The target was a bacterial polymerase nucleotidyl transferase domain-containing protein.

Target sequence: MIDVEKEIQSIADQIIEKYRPEKIILFGSAARGEFTPDSDVDLLIVKKNTPLYGIDRMRELRKLIKRRISADFLVYRPEEMEKRLQMGDPFLRAILAEGKVLYG

Starting antibody Fv, with heavy (HC) and light (LC) chains each numbered sequentially: VH: QVQLVQSGAEVKKPGASVKVSCKAFGYTSTNVEIHWVRQAPGQGLEWVGWILMTAGSTRYAQKFQGRVTMTRDTSISTAYMELSRLRSDDTAVYYCARQLLNSVSGADSWGQGTMVTVSS VL: DIQMTQSPSSVSASVGDRVTIACQASQYISRKLNWYQQRPGKAPQLLIYAANRLQSGVPSRFSGSGSGTDFTLTINSLQPEDFATYYCQQSPLFTATFGGGTKLEIK

All structures and binding effects described here are computed estimates that only experiments could confirm.

## Step 1: HC T54S + HC S105V + LC L93Y

HC T54 and HC S105 had no lasting contact with the target. LC L93, in CDR-L3, lay against target E5, I8, Q9 and L102, and its backbone hydrogen-bonded to target K100.

Together, the replacements were predicted to boost binding, and this became the working design. The tyrosine kept the backbone bond but traded target E5 and I8 for A12 and D13, farther along the same helix, and hydrogen-bonded to D13. Its length and hydroxyl group plausibly helped, though the HC replacements may have contributed.

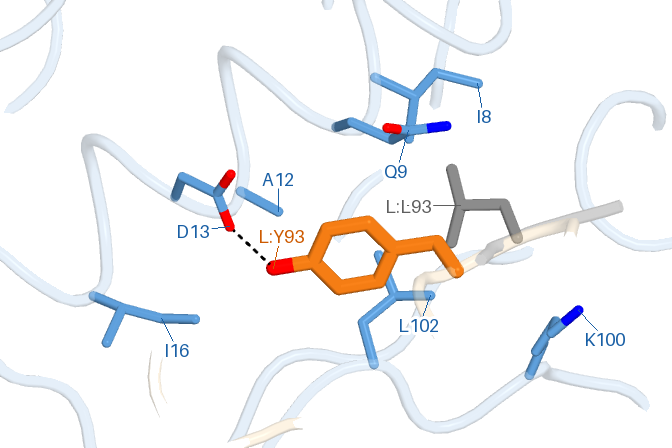
LC L93Y, with the old side chain gray, the new one orange, and target residues including Q9, A12, D13 and L102 blue. These views use one predicted model apiece and draw its polar contacts as dashes; the description keeps to bonds found in a majority of the models.

## Step 2: HC L101A + LC Y93L

HC L101, in CDR-H3, rested on target K100 and formed a backbone-to-backbone hydrogen bond with V101 in the same strand. LC Y93 spanned that strand and the helix carrying target D13.

The modelled interaction became much weaker, and no reliable bound arrangement emerged. Alanine would cover less of the lysine's hydrocarbon stem, and leucine lacks the hydroxyl that reached target D13, so both may have been costly.

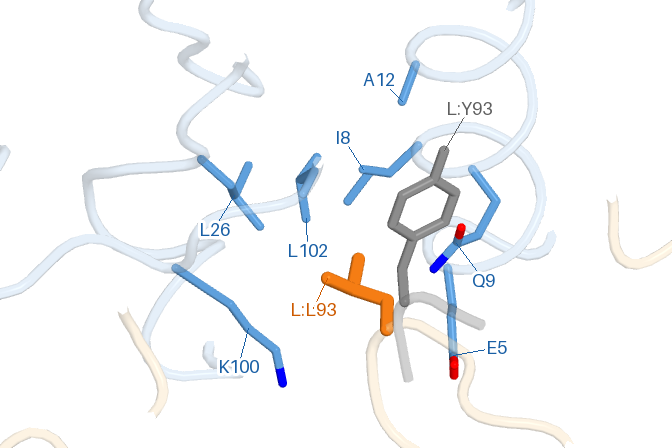
LC Y93L near target E5, I8, Q9 and L102.

## Step 3: HC L101F + LC Y93E

An aromatic ring replaced the HC leucine on target K100, and an acid replaced the LC tyrosine bonded to target D13.

This pair was predicted to diminish binding sharply. The antibody's placement was uncertain, but repulsion between the glutamate and target D13 is a reasonable guess, as is crowding by the phenylalanine.

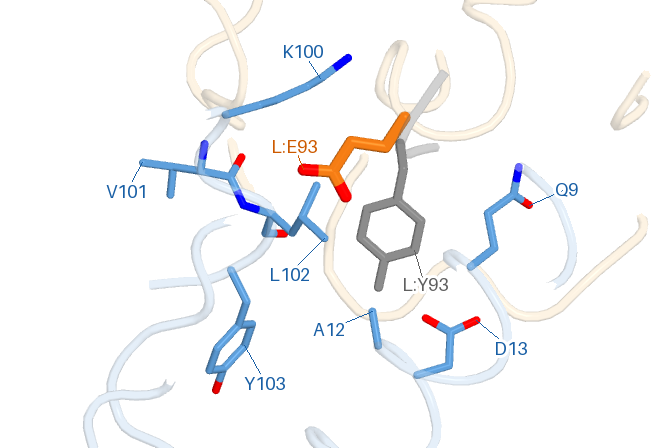
LC Y93E, overlaid on the earlier design's pose, near target Q9, A12, D13 and L102.

## Step 4: HC L101P + LC Y93L

Proline took the HC position facing target K100 and V101, while leucine replaced the LC tyrosine that reached target Q9, A12 and D13.

The modelled interface deteriorated. Proline preserved both the K100 contact and the backbone bond, but LC L93 touched only target K100 and L102. Losing that hold on the helix was a likely cause, although proline's rigidity could also have mattered.

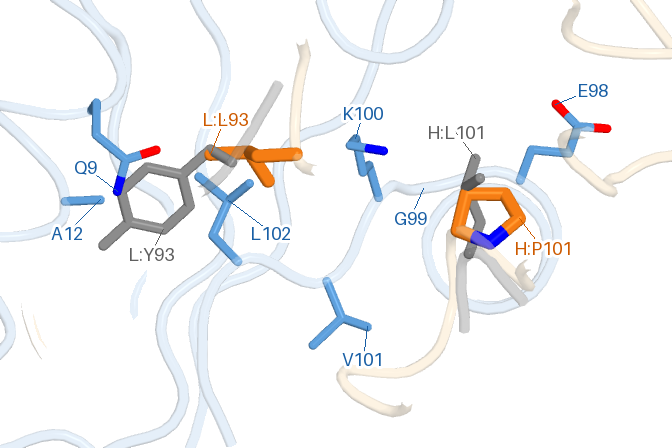
HC L101P + LC Y93L with target Q9, A12, K100, V101 and L102.

## Step 5: HC R59Y + LC K32M

In the working design, HC R59 of CDR-H2 formed a salt bridge with target E5, and LC K32 of CDR-L1 hydrogen-bonded to the backbone of target L102.

With both positive charges removed, the modelled interaction got weaker. The tyrosine still lay against E5 without an ion pair, and the methionine only grazed target I16, L102 and Y103. These contacts apparently could not make up for the lost polar bonds.

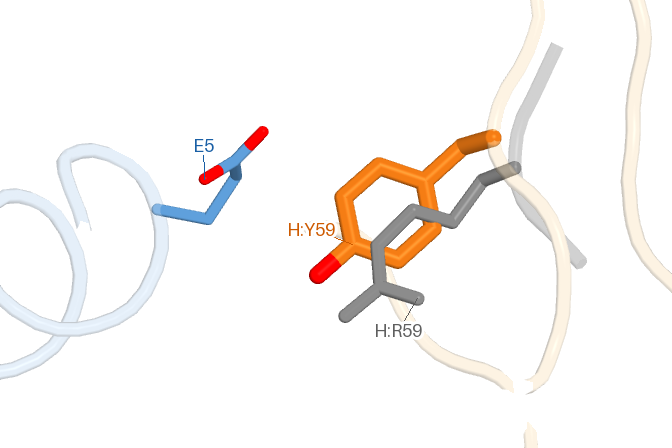
HC R59Y beside target E5.

## Step 6: HC N102I + LC Y28D

HC N102, in CDR-H3, only brushed target V101, and LC Y28, in CDR-L1, made no consistent target contact.

The modelled interface deteriorated severely, leaving no dependable picture of the complex. The old contacts do not explain so large an effect.

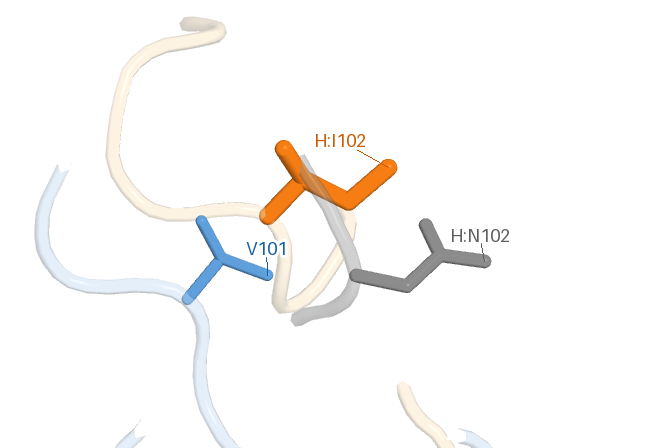
HC N102I, overlaid on the earlier design's pose, beside target V101.

## Step 7: LC N52S + LC P92V + LC Y93L

LC N52, in CDR-L2, had no regular target partner. LC P92 lightly touched target Q9, and LC Y93 held its hydrogen bond to target D13.

The combination was predicted to diminish binding. Valine made fuller contact with Q9, but the leucine turned toward target E5 and I8 and left A12 and D13, while LC F94 lost its contact with I8. As in step 4, giving up the tyrosine's reach may have been the main cost.

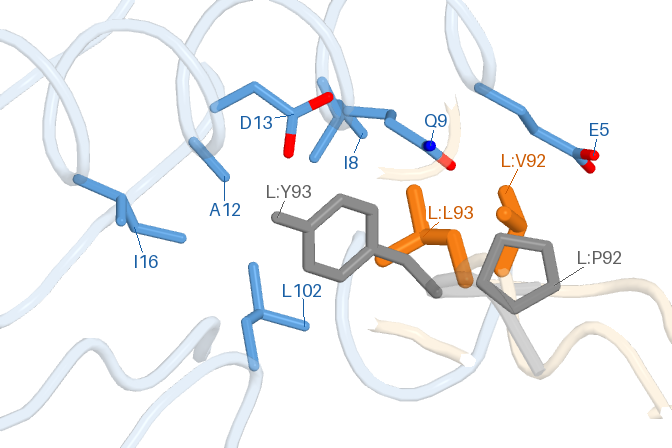
LC P92V + LC Y93L with target E5, I8, Q9, D13 and L102.

## Step 8: HC L101Q + LC Y93I

Glutamine replaced the HC leucine on target K100, and isoleucine replaced the LC tyrosine lying between target D13 and L102.

Predicted binding was essentially unchanged, so the working design stayed. Glutamine kept the leucine's contacts, and isoleucine settled against target I8, Q9, K100 and L102. The D13 bond and the salt bridge from HC R59 disappeared, but HC N31 and HC R59 gained hydrogen bonds to the backbones of target G99 and G33, respectively. Gains and losses may have balanced, and in this combination the tyrosine was dispensable.

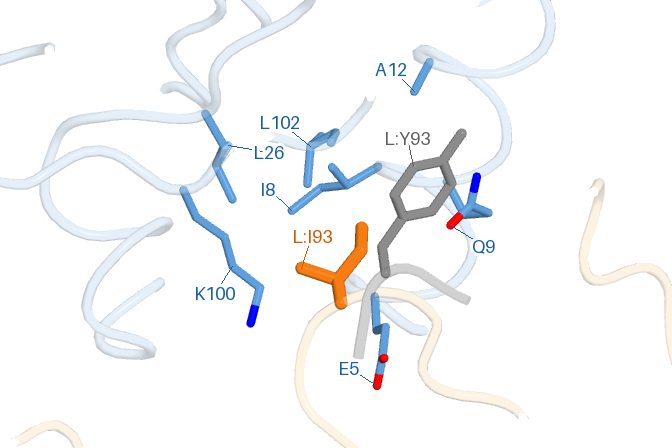
LC Y93I among target I8, Q9, K100 and L102.

## Step 9: HC S103Y + LC F94R

HC S103 skimmed target V101. LC F94, in CDR-L3, sat against target E5 and Q9 and the hydrophobic I8, L26 and F35.

The modelled interaction got far weaker, with no trustworthy placement of the antibody. A charged arginine probably suited that nonpolar patch poorly, and the bulkier HC residue may have added strain.

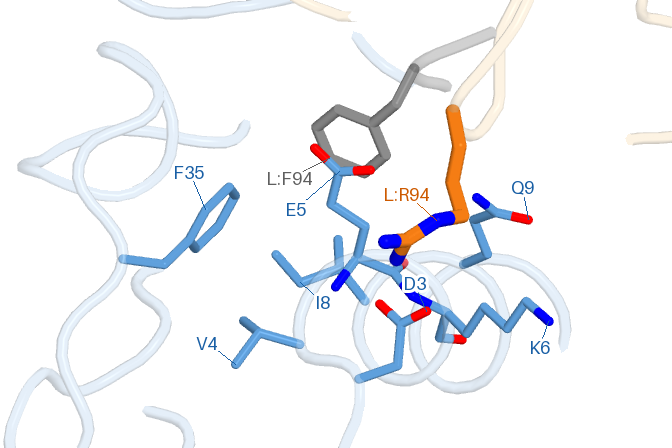
LC F94R, overlaid on the earlier design's pose, near target E5, I8, Q9 and F35.

## Step 10: HC Q99K + HC S103T

Both positions lay in CDR-H3, where Q99 had no persistent target contact and S103 just reached target V101.

The modelled interface improved, and both replacements joined the working design. Neither side chain gained a contact, but HC N31, in CDR-H1, recovered a hydrogen bond to the backbone of target G99 that had been lost in step 1. A subtle shift in the loops is possible, though the contacts do not establish a cause.

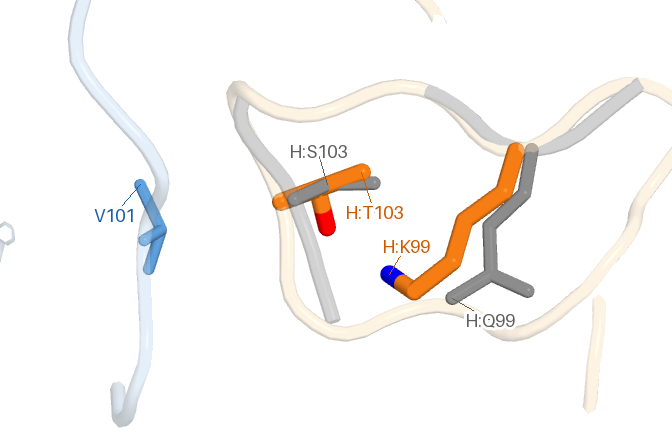
HC Q99K + HC S103T with target V101.

## Step 11: HC N102R + LC Y93G

HC N102 made glancing contact with target V101. LC Y93 covered target Q9, A12 and L102 and bonded to D13.

These replacements were predicted to diminish binding greatly, and the bound geometry was unresolved. Glycine would remove all side-chain packing at its position and loosen CDR-L3. The arginine may share the blame, since HC N102 had also been replaced in step 6.

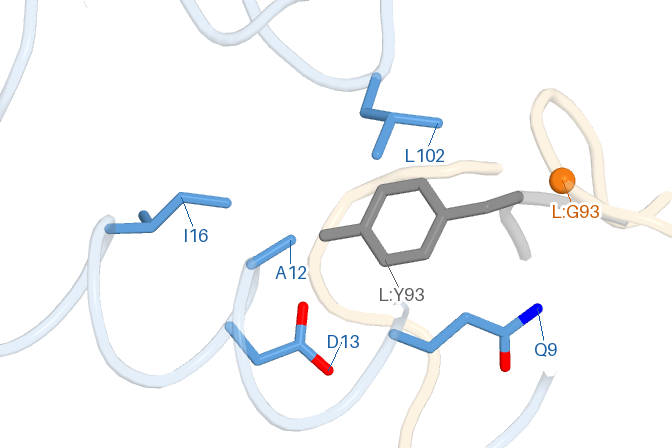
LC Y93G near target Q9, A12, D13 and L102.

## Step 12: HC T103W + LC F94I

HC T103 lay at the edge of target V101, while LC F94 occupied the patch around target I8, L26 and F35.

A much weaker modelled interaction followed, without a credible arrangement of the complex. Isoleucine is hydrophobic but may not fill the space of a flat ring. Alternatively, tryptophan may have been too large for CDR-H3, like the tyrosine in step 9.

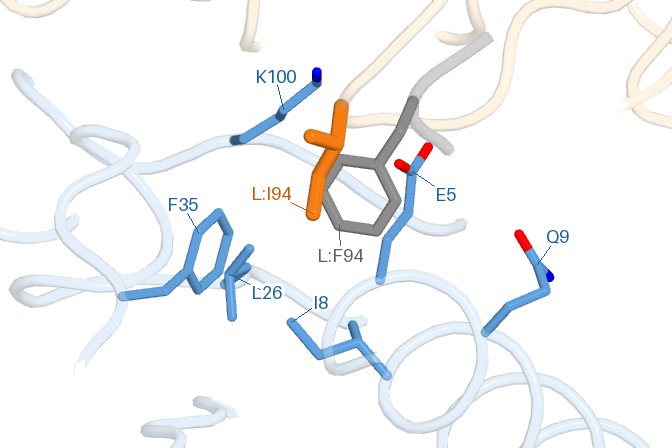
LC F94I with target I8, L26 and F35.

## Step 13: HC A55Y + LC K32H

HC A55, in CDR-H2, scarcely reached target R32. LC K32 by now formed a salt bridge with target D13.

The modelled interaction stayed about as strong, and neither replacement was kept. The tyrosine leaned on target R32 and hydrogen-bonded to target E98, while the histidine held D13 through a hydrogen bond in place of the salt bridge. The added HC contacts may have offset the lost charge pairing.

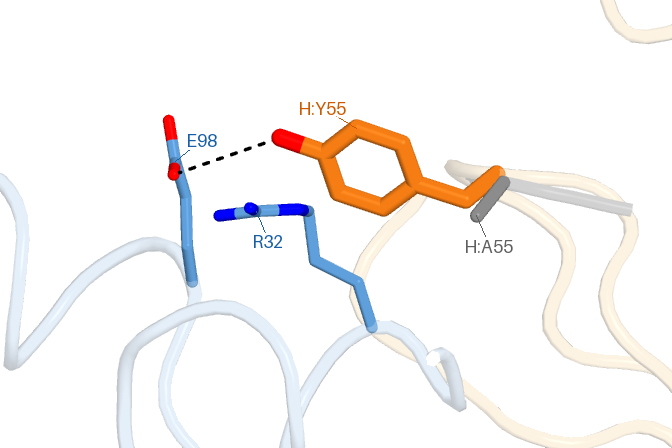
HC A55Y with target R32 and E98.

## Step 14: HC V104F + LC Y93Q

HC V104, in CDR-H3, nestled against target V101 and Y103. LC Y93 still linked target L102 with Q9, A12 and D13.

The modelled interface deteriorated badly, and new contacts could not be assigned. Phenylalanine might have crowded the target strand, while glutamine offered hydrogen bonding without the broad nonpolar surface of tyrosine or isoleucine.

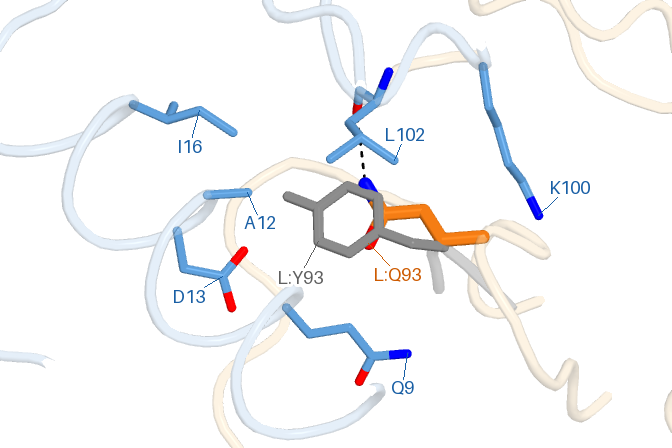
LC Y93Q near target Q9, A12, D13 and L102.

## Step 15: HC A55V + LC F94R

HC A55 had marginal contact with target R32, whereas LC F94 pressed against target E5, I8, Q9, L26 and F35.

The pair was predicted to diminish binding steeply, and the antibody had no well-defined position. Since the HC site had accommodated tyrosine in step 13, placing arginine on the hydrophobic patch was the likelier cause.

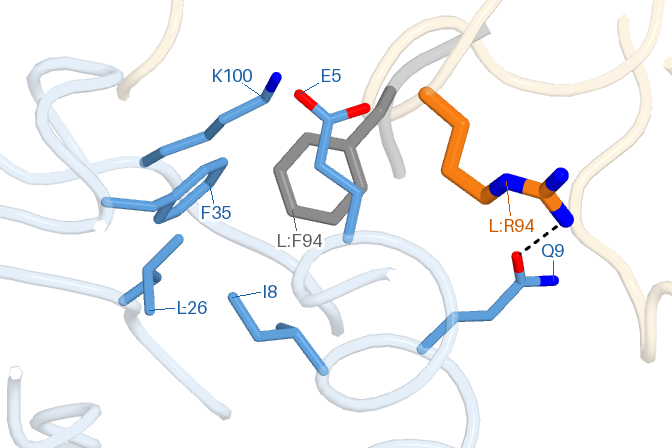
LC F94R with target E5, I8, L26 and F35.

## Step 16: LC Y28W + LC S30G + LC F94R

Neither Y28 nor S30 of CDR-L1 engaged the target consistently. LC F94 covered the patch at target I8, L26 and F35.

Once more the modelled interaction became far weaker, with no convincing bound structure. Every combination containing LC F94R had fared this way, which implicated the arginine, although it was never tested alone.

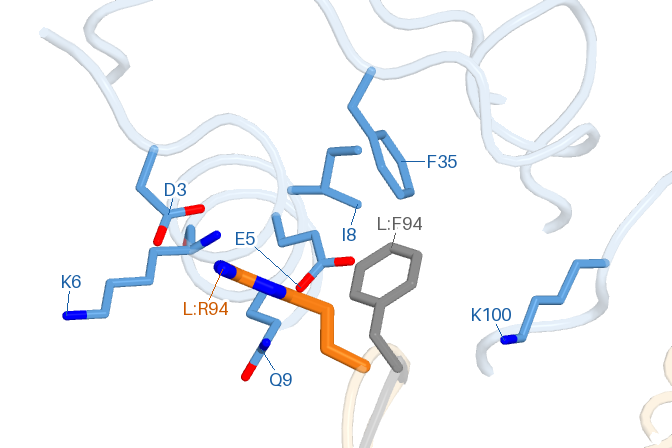
LC F94R, overlaid on the earlier design's pose, near target E5, I8, F35 and K100.

## Step 17: HC L100N + HC G106P

Both residues belonged to CDR-H3, and neither maintained contact with the target.

The replacements were predicted to boost binding and entered the working design. They made no lasting target contacts themselves, but HC V104 gained contact with target G104, HC N31 with target A97, and LC Y93 packed against target D13. Exchanging flexible glycine for proline may have steadied the loop, though the asparagine's part cannot be separated.

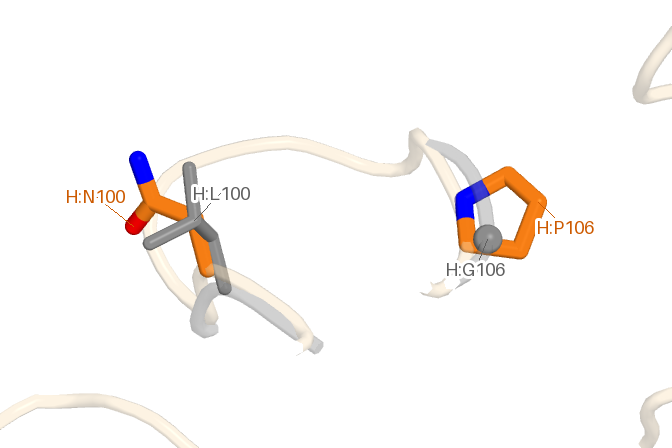
HC L100N + HC G106P, with no target residue close enough to be drawn.

## The resulting design

The best design carried HC T54S + HC S105V + LC L93Y from step 1, HC Q99K + HC S103T from step 10, and HC L100N + HC G106P from step 17. Its modelled interaction was far stronger than that of the starting antibody, and its interface was predicted with confidence.

Final sequence: VH: QVQLVQSGAEVKKPGASVKVSCKAFGYTSTNVEIHWVRQAPGQGLEWVGWILMSAGSTRYAQKFQGRVTMTRDTSISTAYMELSRLRSDDTAVYYCARKNLNTVVPADSWGQGTMVTVSS VL: DIQMTQSPSSVSASVGDRVTIACQASQYISRKLNWYQQRPGKAPQLLIYAANRLQSGVPSRFSGSGSGTDFTLTINSLQPEDFATYYCQQSPYFTATFGGGTKLEIK

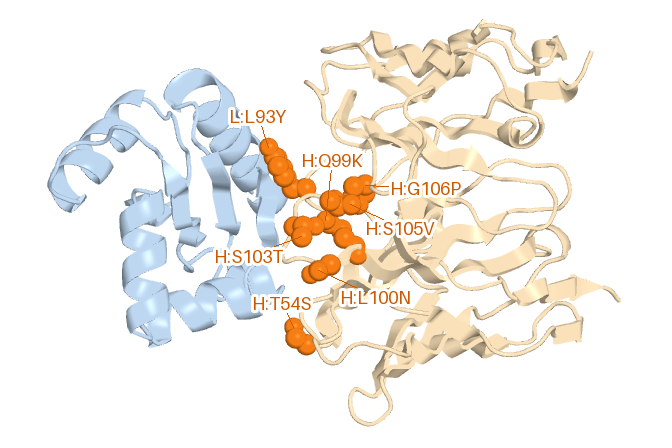
The whole final complex, with the target pale blue, the antibody pale orange, and side chains that differ from the start as orange spheres.

## What the predictions favor

The predictions favor a CDR-L3 that spans the target's first helix and the strand around K100 and L102. At LC 93 they favor tyrosine, which combines nonpolar packing with a hydrogen bond to target D13, although isoleucine paired with HC Q101 did about as well. At LC 94 they favor keeping phenylalanine against target I8 and L26.

On the target strand, HC 101 supplies a backbone bond to V101 and a side chain, such as leucine, that covers K100, while a compact hydrophobic residue at HC 104 meets target Y103. Complementary charges surround this core: HC E33 with target K100, HC R59 with target E5, and LC K32 with target D13. HC N31 bonds to the backbone of target A97 and G99, and HC L52, A55 and S57 hold target R32. CDR-H3 positions with little direct contact are also worth varying, since they may shape the loop.

The predictions argue against arginine at LC 94, against glycine, glutamate, glutamine or a return to leucine at LC 93, and against removing the charges of HC R59 and LC K32 together. Alanine at HC 101, large aromatics at HC 101, 103 or 104, and replacements of HC N102 also accompanied large predicted losses. Each came with other replacements, so these cautions apply most firmly to the combinations tried.